Target: a 6-bladed beta-propeller from Bacteroidota.

Target sequence: MKSTLDMTTPSIILATALLLATCSSSGPATKIGSTGYDLSKPTSISVLPDTLHEVSGVTDIDARTVACIQDENGILFLFDLTTNAIKEQFQFHIDGDYEGVTRVGDAMYILRSDATLFEVDDYRRKDFTLRTYPTAIPARNNEGLCYDEANNRLLIGCKSKLGKGPEFKDKRAIYAFDLATKTLLPDPVFEFDVQAIKEFAMARKIDLPTRSRKKKGVPVEEPMLKFMTSAISVHPIRNELFLLSAADHLFFIFDMNGNVLHMEPLDPKVFNKAEGITFLDNGDMLITNEGQDHKPTLLRFTYREP

Starting minibinder: DIIQKVDAFAFAVNAGESEGIEQRYLELREELKADQEISDHDREVFLKAIAKKYQQYLQREAENNQ

Folding the sequences together gives this model.
């Protein structure tokens, strides 16, 4: 039945192909299928108390409780997910730019932007011991912290470059702090090539932020990837690295060798400066938004194993 | 380095130390003002932080001397 001149009706076939393309598309690159989460549709949204203004990090404690920090005060907050209230808070150290928190057993580790780690040795005890671990990470701004349990280490995500000059321009790093020795490993454990990640995104037609540049006096919008890590966490079931770049409005998943598995734009109406990520034991993902000139929020995404 | 001195000052106050705290605060404040390697942002953050910690020390000492 393919009359060759039905090729003169390819507009019908082309229209069918266009309809299939529109049906197969669309919104953010992945709904639930490959990642296990629908980032367009949080399962719940909690408006955080004003005392968590500038919330910059979150970690799980149990199915009901998380710990949070903010980037102005050296205060640890214990937050109840079911009552949506702070149940306890205490000062662990001097005020400063704290950027990440992660629980290791009874301990809390807290990252300050200068790459200093602080250990609260038992967050449930009023007589806890605070230990301080300066690190020699050369990046000036460090904002990601998580526990990599399988390797008994903390991962520290650099927001800024490791140095000045063209050799650093398109490189980003994650370092590791070994929990057995309480020392920073000398070399990054993840090294990212920003240009290669940008090319991955363009090959998959993932929407990137753009910048305006002039070429021969004409404004041209071109894709831009800053890759400025604002939060990291290792998935407790999949053993994959989840990474947020608030500056790019992007969500990333990497394997533990640093290969990009997934990139997805974050809707700015849902994610307002996403600065914290953690997982509950069941795989549910929690993301905190700093909120800027809106209220801070905590988003919950139910895990559905792909 | 200067950032480690900030952290050590806070630790000393939190541990309940009293000897030499005022002198350490005054010296650290001047060192922060003069330091050329930290950013202007970090300088402001640390100056506010040590001032607040010093006020906590003063409050503790006033309560202990009542």
């Amino acid at each position: 039945m393919k009359s060759t001149l039905d090729m003169t009706t390819p507009s019908i076939i082309l229209a069918t192909a266009l309809l299939l393309a529109t049906c197969s598309s669309s919104g953010p690159a992945t709904k639930i299928g490959s990642t296990g989460y629908d980032l367009s549709k949080p399962t719940s949204i909690s408006v955080l108390p004003d005392t968590l203004h500038e919330v910059s990090g979150v970690t799980d404690i149990d199915a009901r409780t998380v710990a949070c920090i903010q980037d102005e005060n050296g205060i640890l907050f214990l937050f109840d997910l079911t009552t949506n209230a702070i149940k306890e808070q205490f000062q662990f150290h001097i005020d400063g730019d704290y950027e990440g928190v992660t629980r290791v057993g009874d301990a809390m580790y807290i990252l300050r932007s200068d790459a200093t780690l602080f250990e609260v040795d038992d967050y449930r005890r009023k007589d806890f011991t605070l230990r301080t671990y300066p690190t020699a990470i050369p990046a000036r701004n460090n904002e990601g912290l998580c526990y990599d349990e399988a390797n008994n280490r903390l991962l520290i995500g650099c927001k800024s470059k490791l140095g000045k000059g063209p050799e650093f321009k398109d490189k980003r790093a994650i370092y590791a702090f070994d929990l057995a020795t309480k020392t920073l490993l000398p070399d990054p454990v993840f090294e990212f090539d920003v240009q290669a990640i940008k090319e991955f995104a363009m090959a998959r037609k993932i929407d990137l932020p753009t910048r305006s540049r002039k070429k021969k006096g004409v404004p041209v919008e071109e894709p831009m990837l800053k890759f400025m890590t604002s939060a990291i966490s290792v998935h407790p079931i999949r053993n994959e690295l989840f990474l947020l770049s608030a500056a790019d409005h992007l969500f990333f998943i990497f394997d533990m060798n640093g290969n990009v598995l997934h990139m997805e734009p974050l809707d700015p109406k849902v994610f307002n400066k996403a600065e914290g990520i953690t997982f509950l034991d069941n795989g549910d993902m929690l993301i905190t938004n700093e909120g800027q000139d809106h209220k801070p929020t905590l988003l919950r995404f139910t895990y559905r194993e792909p | 380095d200067i950032i480690q001195k900030v952290d050590a000052f806070a630790f000393a106050v939190n541990a309940g130390e009293s000897e030499g705290i005022e002198q350490r605060y005054l010296e650290l404040r001047e060192e922060l003002k003069a330091d050329q390697e930290i950013s202007d942002h970090d300088r402001e953050v640390f100056l506010k932080a040590i001032a607040k910690k010093y006020q906590q020390y003063l409050q503790r000492e006033a309560e202990n001397n009542q």

All structures and binding outcomes here are computed predictions, with none measured experimentally.

## Trial 1: F11Q

Predicted effect of F11Q on target binding: favorable. Phe11, on binder helix 1, only grazes target Leu130, whereas Gln11 hydrogen-bonds to that residue's backbone. The new bond may outweigh the loss of two packing contacts, binder Val45 with target Gly96 and binder Lys53 with target Ile94. This variant becomes the current lead.

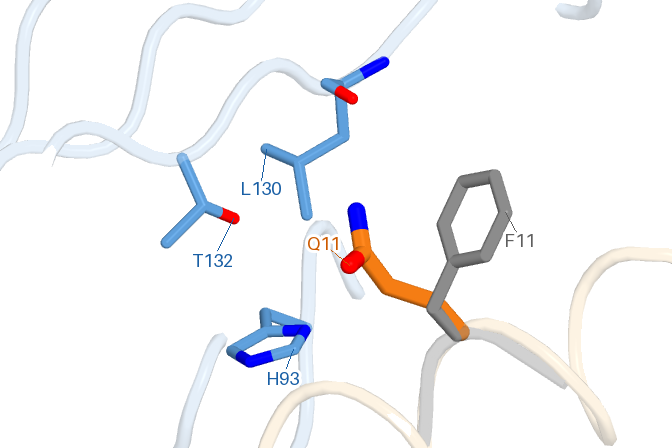
F11Q, with the old side chain in gray, the new one in orange, and target His93, Leu130 and Thr132 in blue. Dashes in these pictures mark polar contacts in a single prediction; a bond that most other predictions lack is treated as absent in the text.

## Trial 2: I3Q

With I3Q included, the binder is predicted to fall far short of the current lead. Ile3, on binder helix 1, lightly contacts target Arg112 and Asp114; with glutamine, the binder cannot be placed reliably. Such faint contacts hardly explain so large a loss.

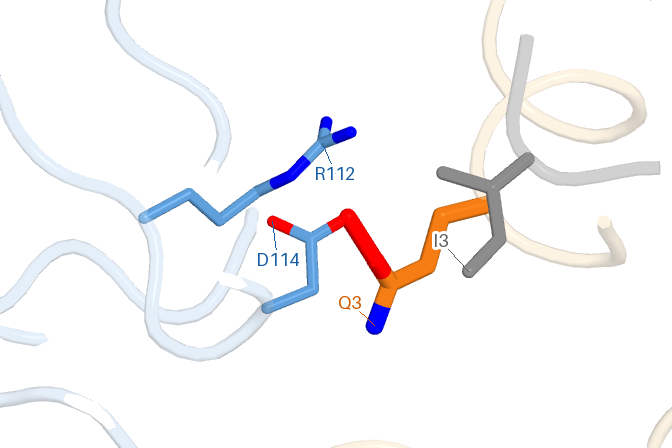
I3Q beside target Arg112 and Asp114.

## Trial 3: A10V

If A10V is introduced, binding is expected to weaken sharply. Ala10, on binder helix 1, rests against target Ile94, and the valine variant has no well-defined bound position. Valine is also nonpolar, so its branched bulk or poorer fit to a helix is the likely problem.

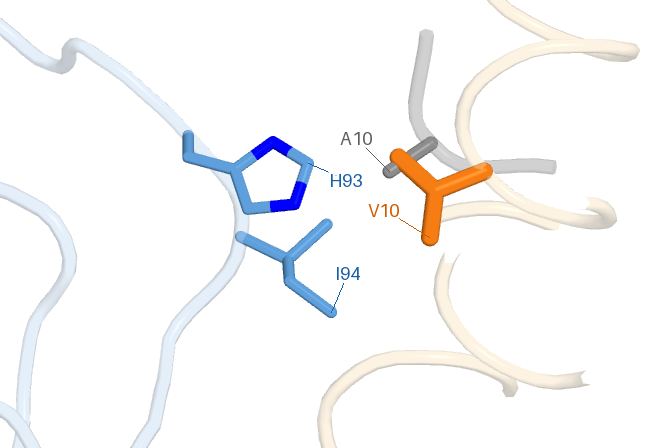
A10V near target His93 and Ile94.

## Trial 4: Q4V

Set against the current lead, the Q4V variant is about equal in predicted binding. Gln4, on binder helix 1, lies against target Pro134, which valine only skims. Close packing here seems to matter little, and the lead keeps Gln4.

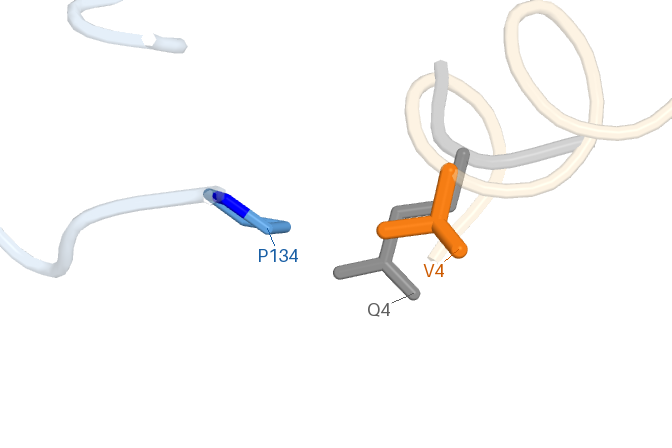
Q4V next to target Pro134.

## Trial 5: Q11I

My read on Q11I: a large gain in predicted affinity. The hydrogen bond to the target's Leu130 backbone gives way to light contacts with target His93, Leu130 and Thr132. Packing also loosens between binder Ala10 and target Ile94, and between binder Ala49 and target Asp95.

A compact hydrophobic side chain may suit this patch better than a large ring or an amide that must shed water, though the contacts alone do not explain the size of the gain. Ile11 is carried forward in the current lead.

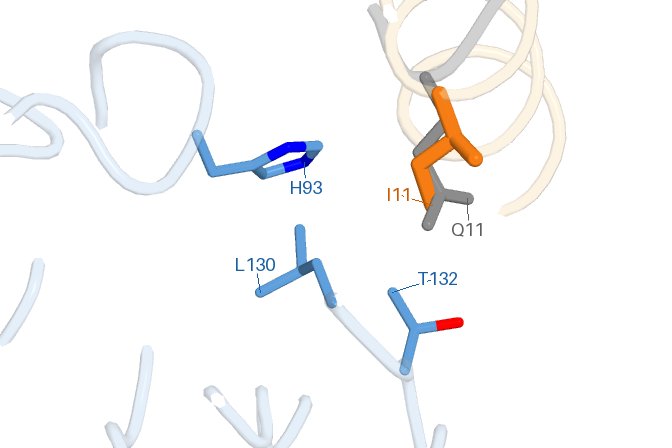
Q11I with target His93, Leu130 and Thr132.

## Trial 6: A49M

Predicted effect of A49M on binding: strongly unfavorable. Ala49, on binder helix 3, sets its methyl group against target Ile94. Methionine yields no dependable model of the complex, which suggests too little room for a long side chain.

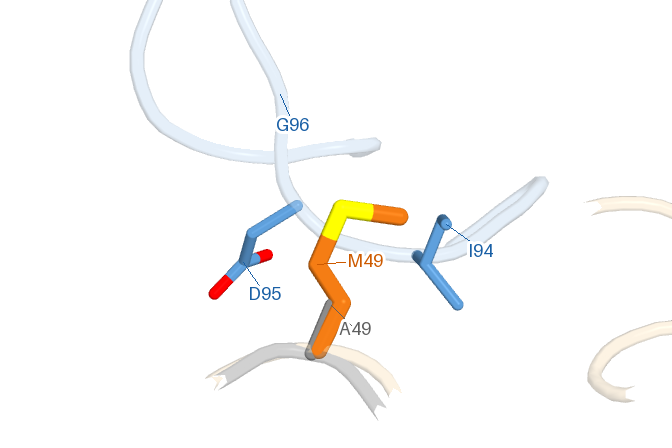
A49M laid onto the earlier design's pose, with target Ile94, Asp95 and Gly96.

## Trial 7: A49S

As long as it carries A49S, the binder is expected to underperform the current lead. Serine still meets target Ile94, but its hydroxyl is presumably a poorer partner for that nonpolar side chain. Elsewhere, binder His41 loses its hydrogen bond to target Asp97, and binder Phe46 loses its packing with target Arg112. Binder Asp42 also moves away from the like-charged target Asp97, apparently without making up the difference.

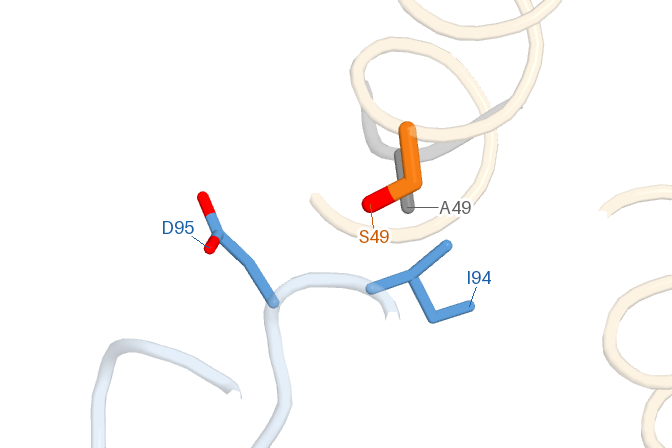
A49S beside target Ile94 and Asp95.

## Trial 8: A10N

If A10N goes into the binder, modelled binding drops steeply. In the current lead, Ala10 just brushes target His93 and Ile94; with asparagine, the binding arrangement becomes uncertain. A polar and a nonpolar replacement both fare badly, pointing to a need for small size or for alanine's strong helix preference.

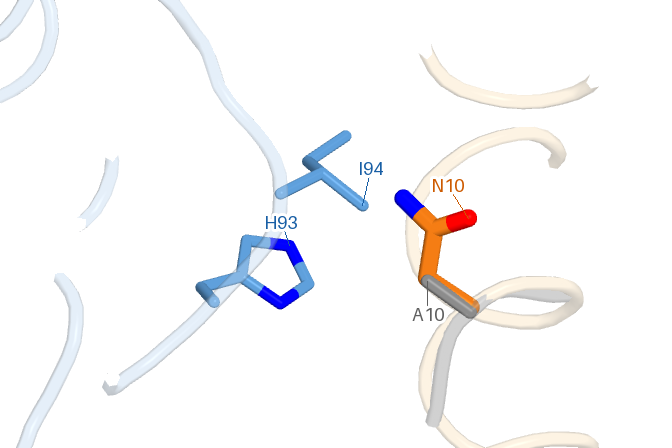
A10N overlaid on the earlier design's pose, near target His93 and Ile94.

## Trial 9: D7A

Compared with the current lead, the D7A variant is far inferior in computed binding. Asp7, on binder helix 1, hydrogen-bonds to target His93, forms a salt bridge with target Arg112 and sits against target Phe118. Alanine can make neither polar interaction, which plausibly explains why no convincing complex emerges.

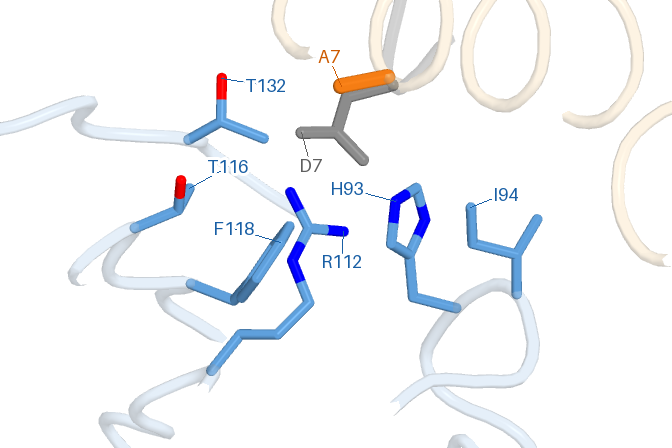
D7A placed on the earlier design's pose, with target residues including His93, Arg112 and Phe118.

## Trial 10: F46Y

My read on F46Y: no real difference in predicted affinity. Phe46, on binder helix 3, leans on target Arg112, while tyrosine lies against target Ile94 instead. The salt bridge from binder Lys52 to target Asp95 is lost. These changes may roughly cancel, and the lead retains Phe46.

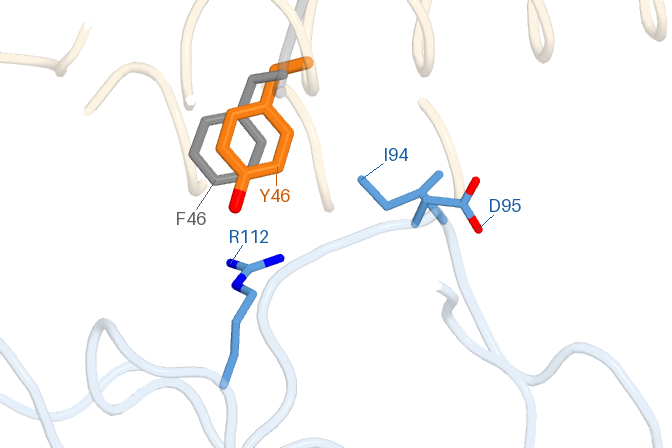
F46Y with target Ile94, Asp95 and Arg112.

## Trial 11: D7E

Predicted effect of D7E on binding: strongly unfavorable. Glutamate preserves the negative charge but adds a methylene, and the binder no longer has a clear placement. Charge alone seems insufficient: aspartate's shorter reach probably lets it engage target His93, Arg112 and Phe118 together.

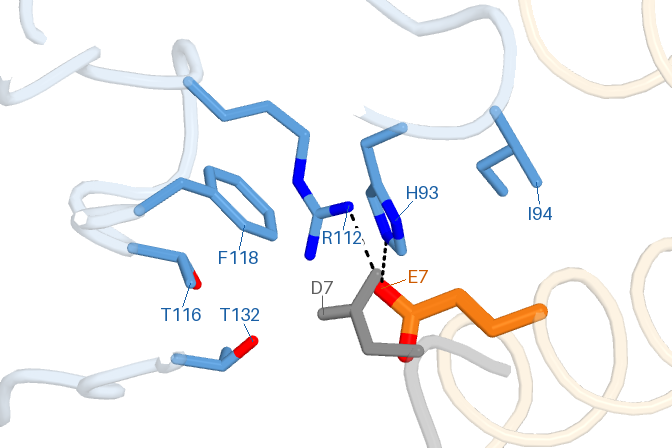
D7E among target residues including His93, Arg112 and Phe118.

## Trial 12: F46H

With F46H present, the binder is predicted to trail the current lead by a wide margin. Phenylalanine's packing with target Arg112 disappears, and histidine finds no lasting target contact. Since tyrosine is tolerated, the position appears to prefer a larger, more hydrophobic ring than histidine offers.

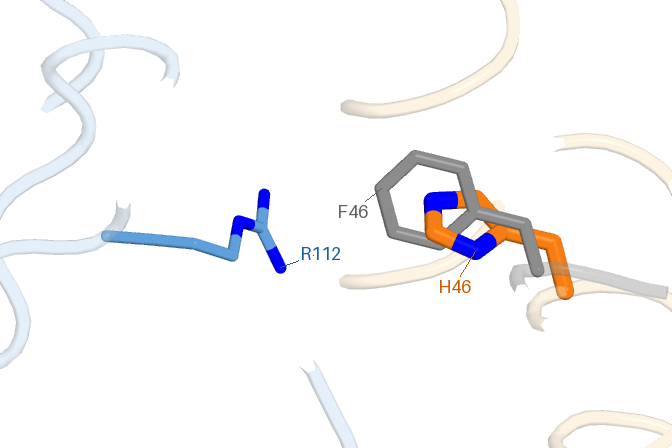
F46H beside target Arg112.

## Trial 13: K53A

If K53A is introduced, binding is expected to weaken greatly. Lys53, on binder helix 3, makes glancing contact with target Ile94, while alanine has no consistent contact. Binder Ile11 settles more closely against target His93, without rescuing the variant. The contacts leave the size of the loss unexplained, though lysine's charge or long side chain may contribute.

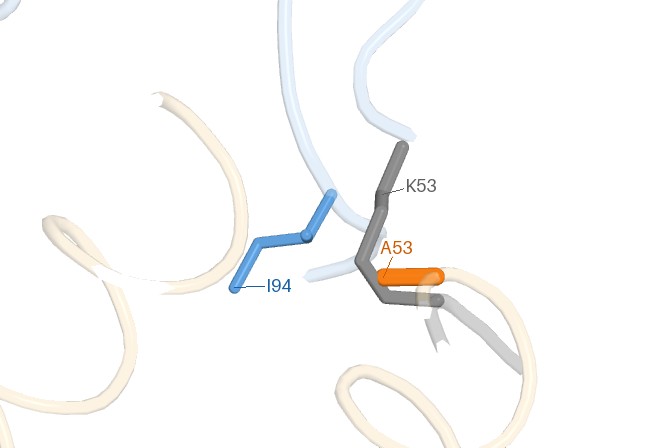
K53A near target Ile94.

## Trial 14: A49V

Set against the current lead, the A49V variant shows far weaker predicted binding. Alanine fits against target Ile94, but valine leaves the complex without a reliable geometry. Taken with methionine and serine, this suggests a tight space where extra bulk costs more than extra polarity.

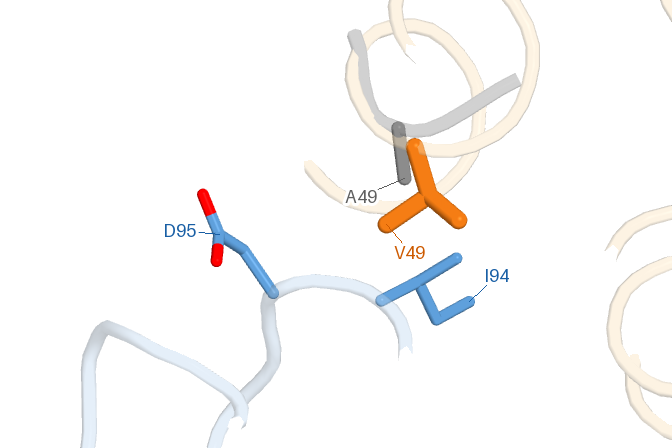
A49V laid onto the earlier design's pose, with target Ile94 and Asp95.

## Trial 15: I3M

My read on I3M: a loss in predicted affinity. Like isoleucine, methionine only grazes target Arg112 and Asp114. The differences lie on binder helix 3, where His41 loses its hydrogen bond to target Asp97, Asp42 leaves that same residue, and Phe46 no longer rests on target Arg112. Binder Ile3 may help position the helices, a role that nonpolar methionine would fill better than glutamine.

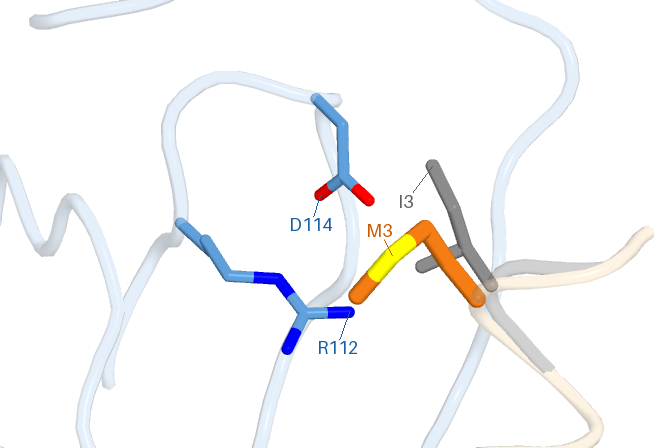
I3M next to target Arg112 and Asp114.

## Trial 16: D7I

Predicted effect of D7I on binding: strongly unfavorable. No trustworthy bound arrangement results. Isoleucine could in principle pack with target Phe118, but it cannot replace aspartate's hydrogen bond to target His93 or salt bridge with target Arg112. Nonpolar surface seems a poor substitute for a well-placed carboxylate.

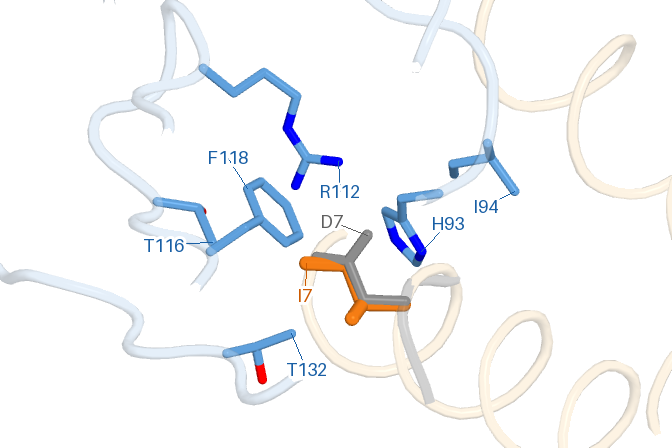
D7I overlaid on the earlier design's pose, with target residues including His93, Arg112 and Phe118.

## Trial 17: V6N

As long as V6N is included, the binder is expected to bind far less well than the current lead. Val6, on binder helix 1, just reaches target Ile94, and the asparagine variant cannot be positioned with confidence. That slight contact explains little, but an amide may disturb nonpolar packing at the interface or within the binder.

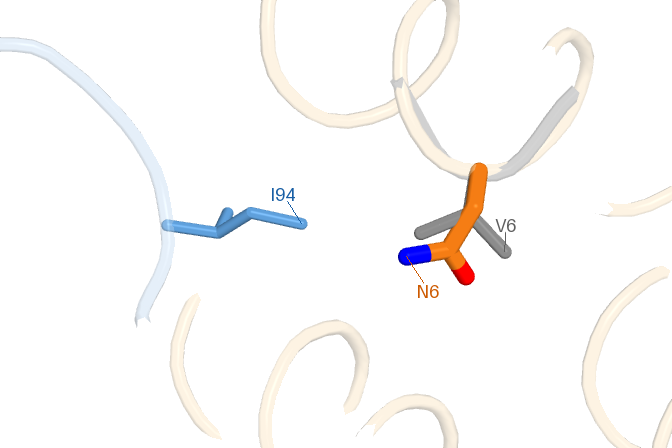
V6N placed on the earlier design's pose, beside target Ile94.

## Final design

The best design comes from trial 5 and differs from the start only by F11I, reached by way of glutamine. Its predicted binding is far better than the starting design's, and its interface is modelled with confidence.

Final sequence: DIIQKVDAFAIAVNAGESEGIEQRYLELREELKADQEISDHDREVFLKAIAKKYQQYLQREAENNQ

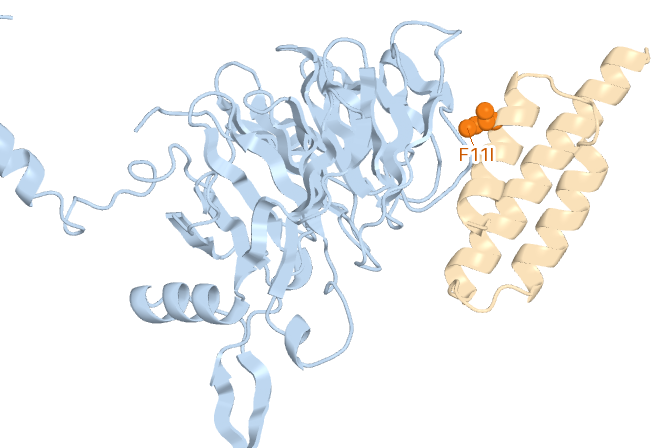
The whole final complex, with the target in pale blue, the binder in pale orange and the side chain changed by F11I as orange spheres.

## What this target wants from a binder

The predictions favor a binder that presents helices 1 and 3 to the target's His93 to Asp97 loop and the neighboring strands. On binder helix 1, they favor aspartate at position 7, which engages target His93, Arg112 and Phe118. They also favor alanine at position 10 and branched hydrophobic side chains at Ile3, Val6 and Ile11, despite the light contacts these make. Position 4, beside target Pro134, accepts glutamine or valine.

On binder helix 3, the predictions favor a small, nonpolar Ala49 against target Ile94, phenylalanine or tyrosine at position 46, and lysine over alanine at position 53. Binder His41 and Lys52 add polar contacts with target Asp97 and Asp95, respectively, though no trial mutates either.

The changes to avoid, according to these predictions, are added bulk or polarity at binder positions 10 and 49, amides at positions 3 and 6, methionine at position 3, histidine at position 46, and replacement of Asp7, even by glutamate.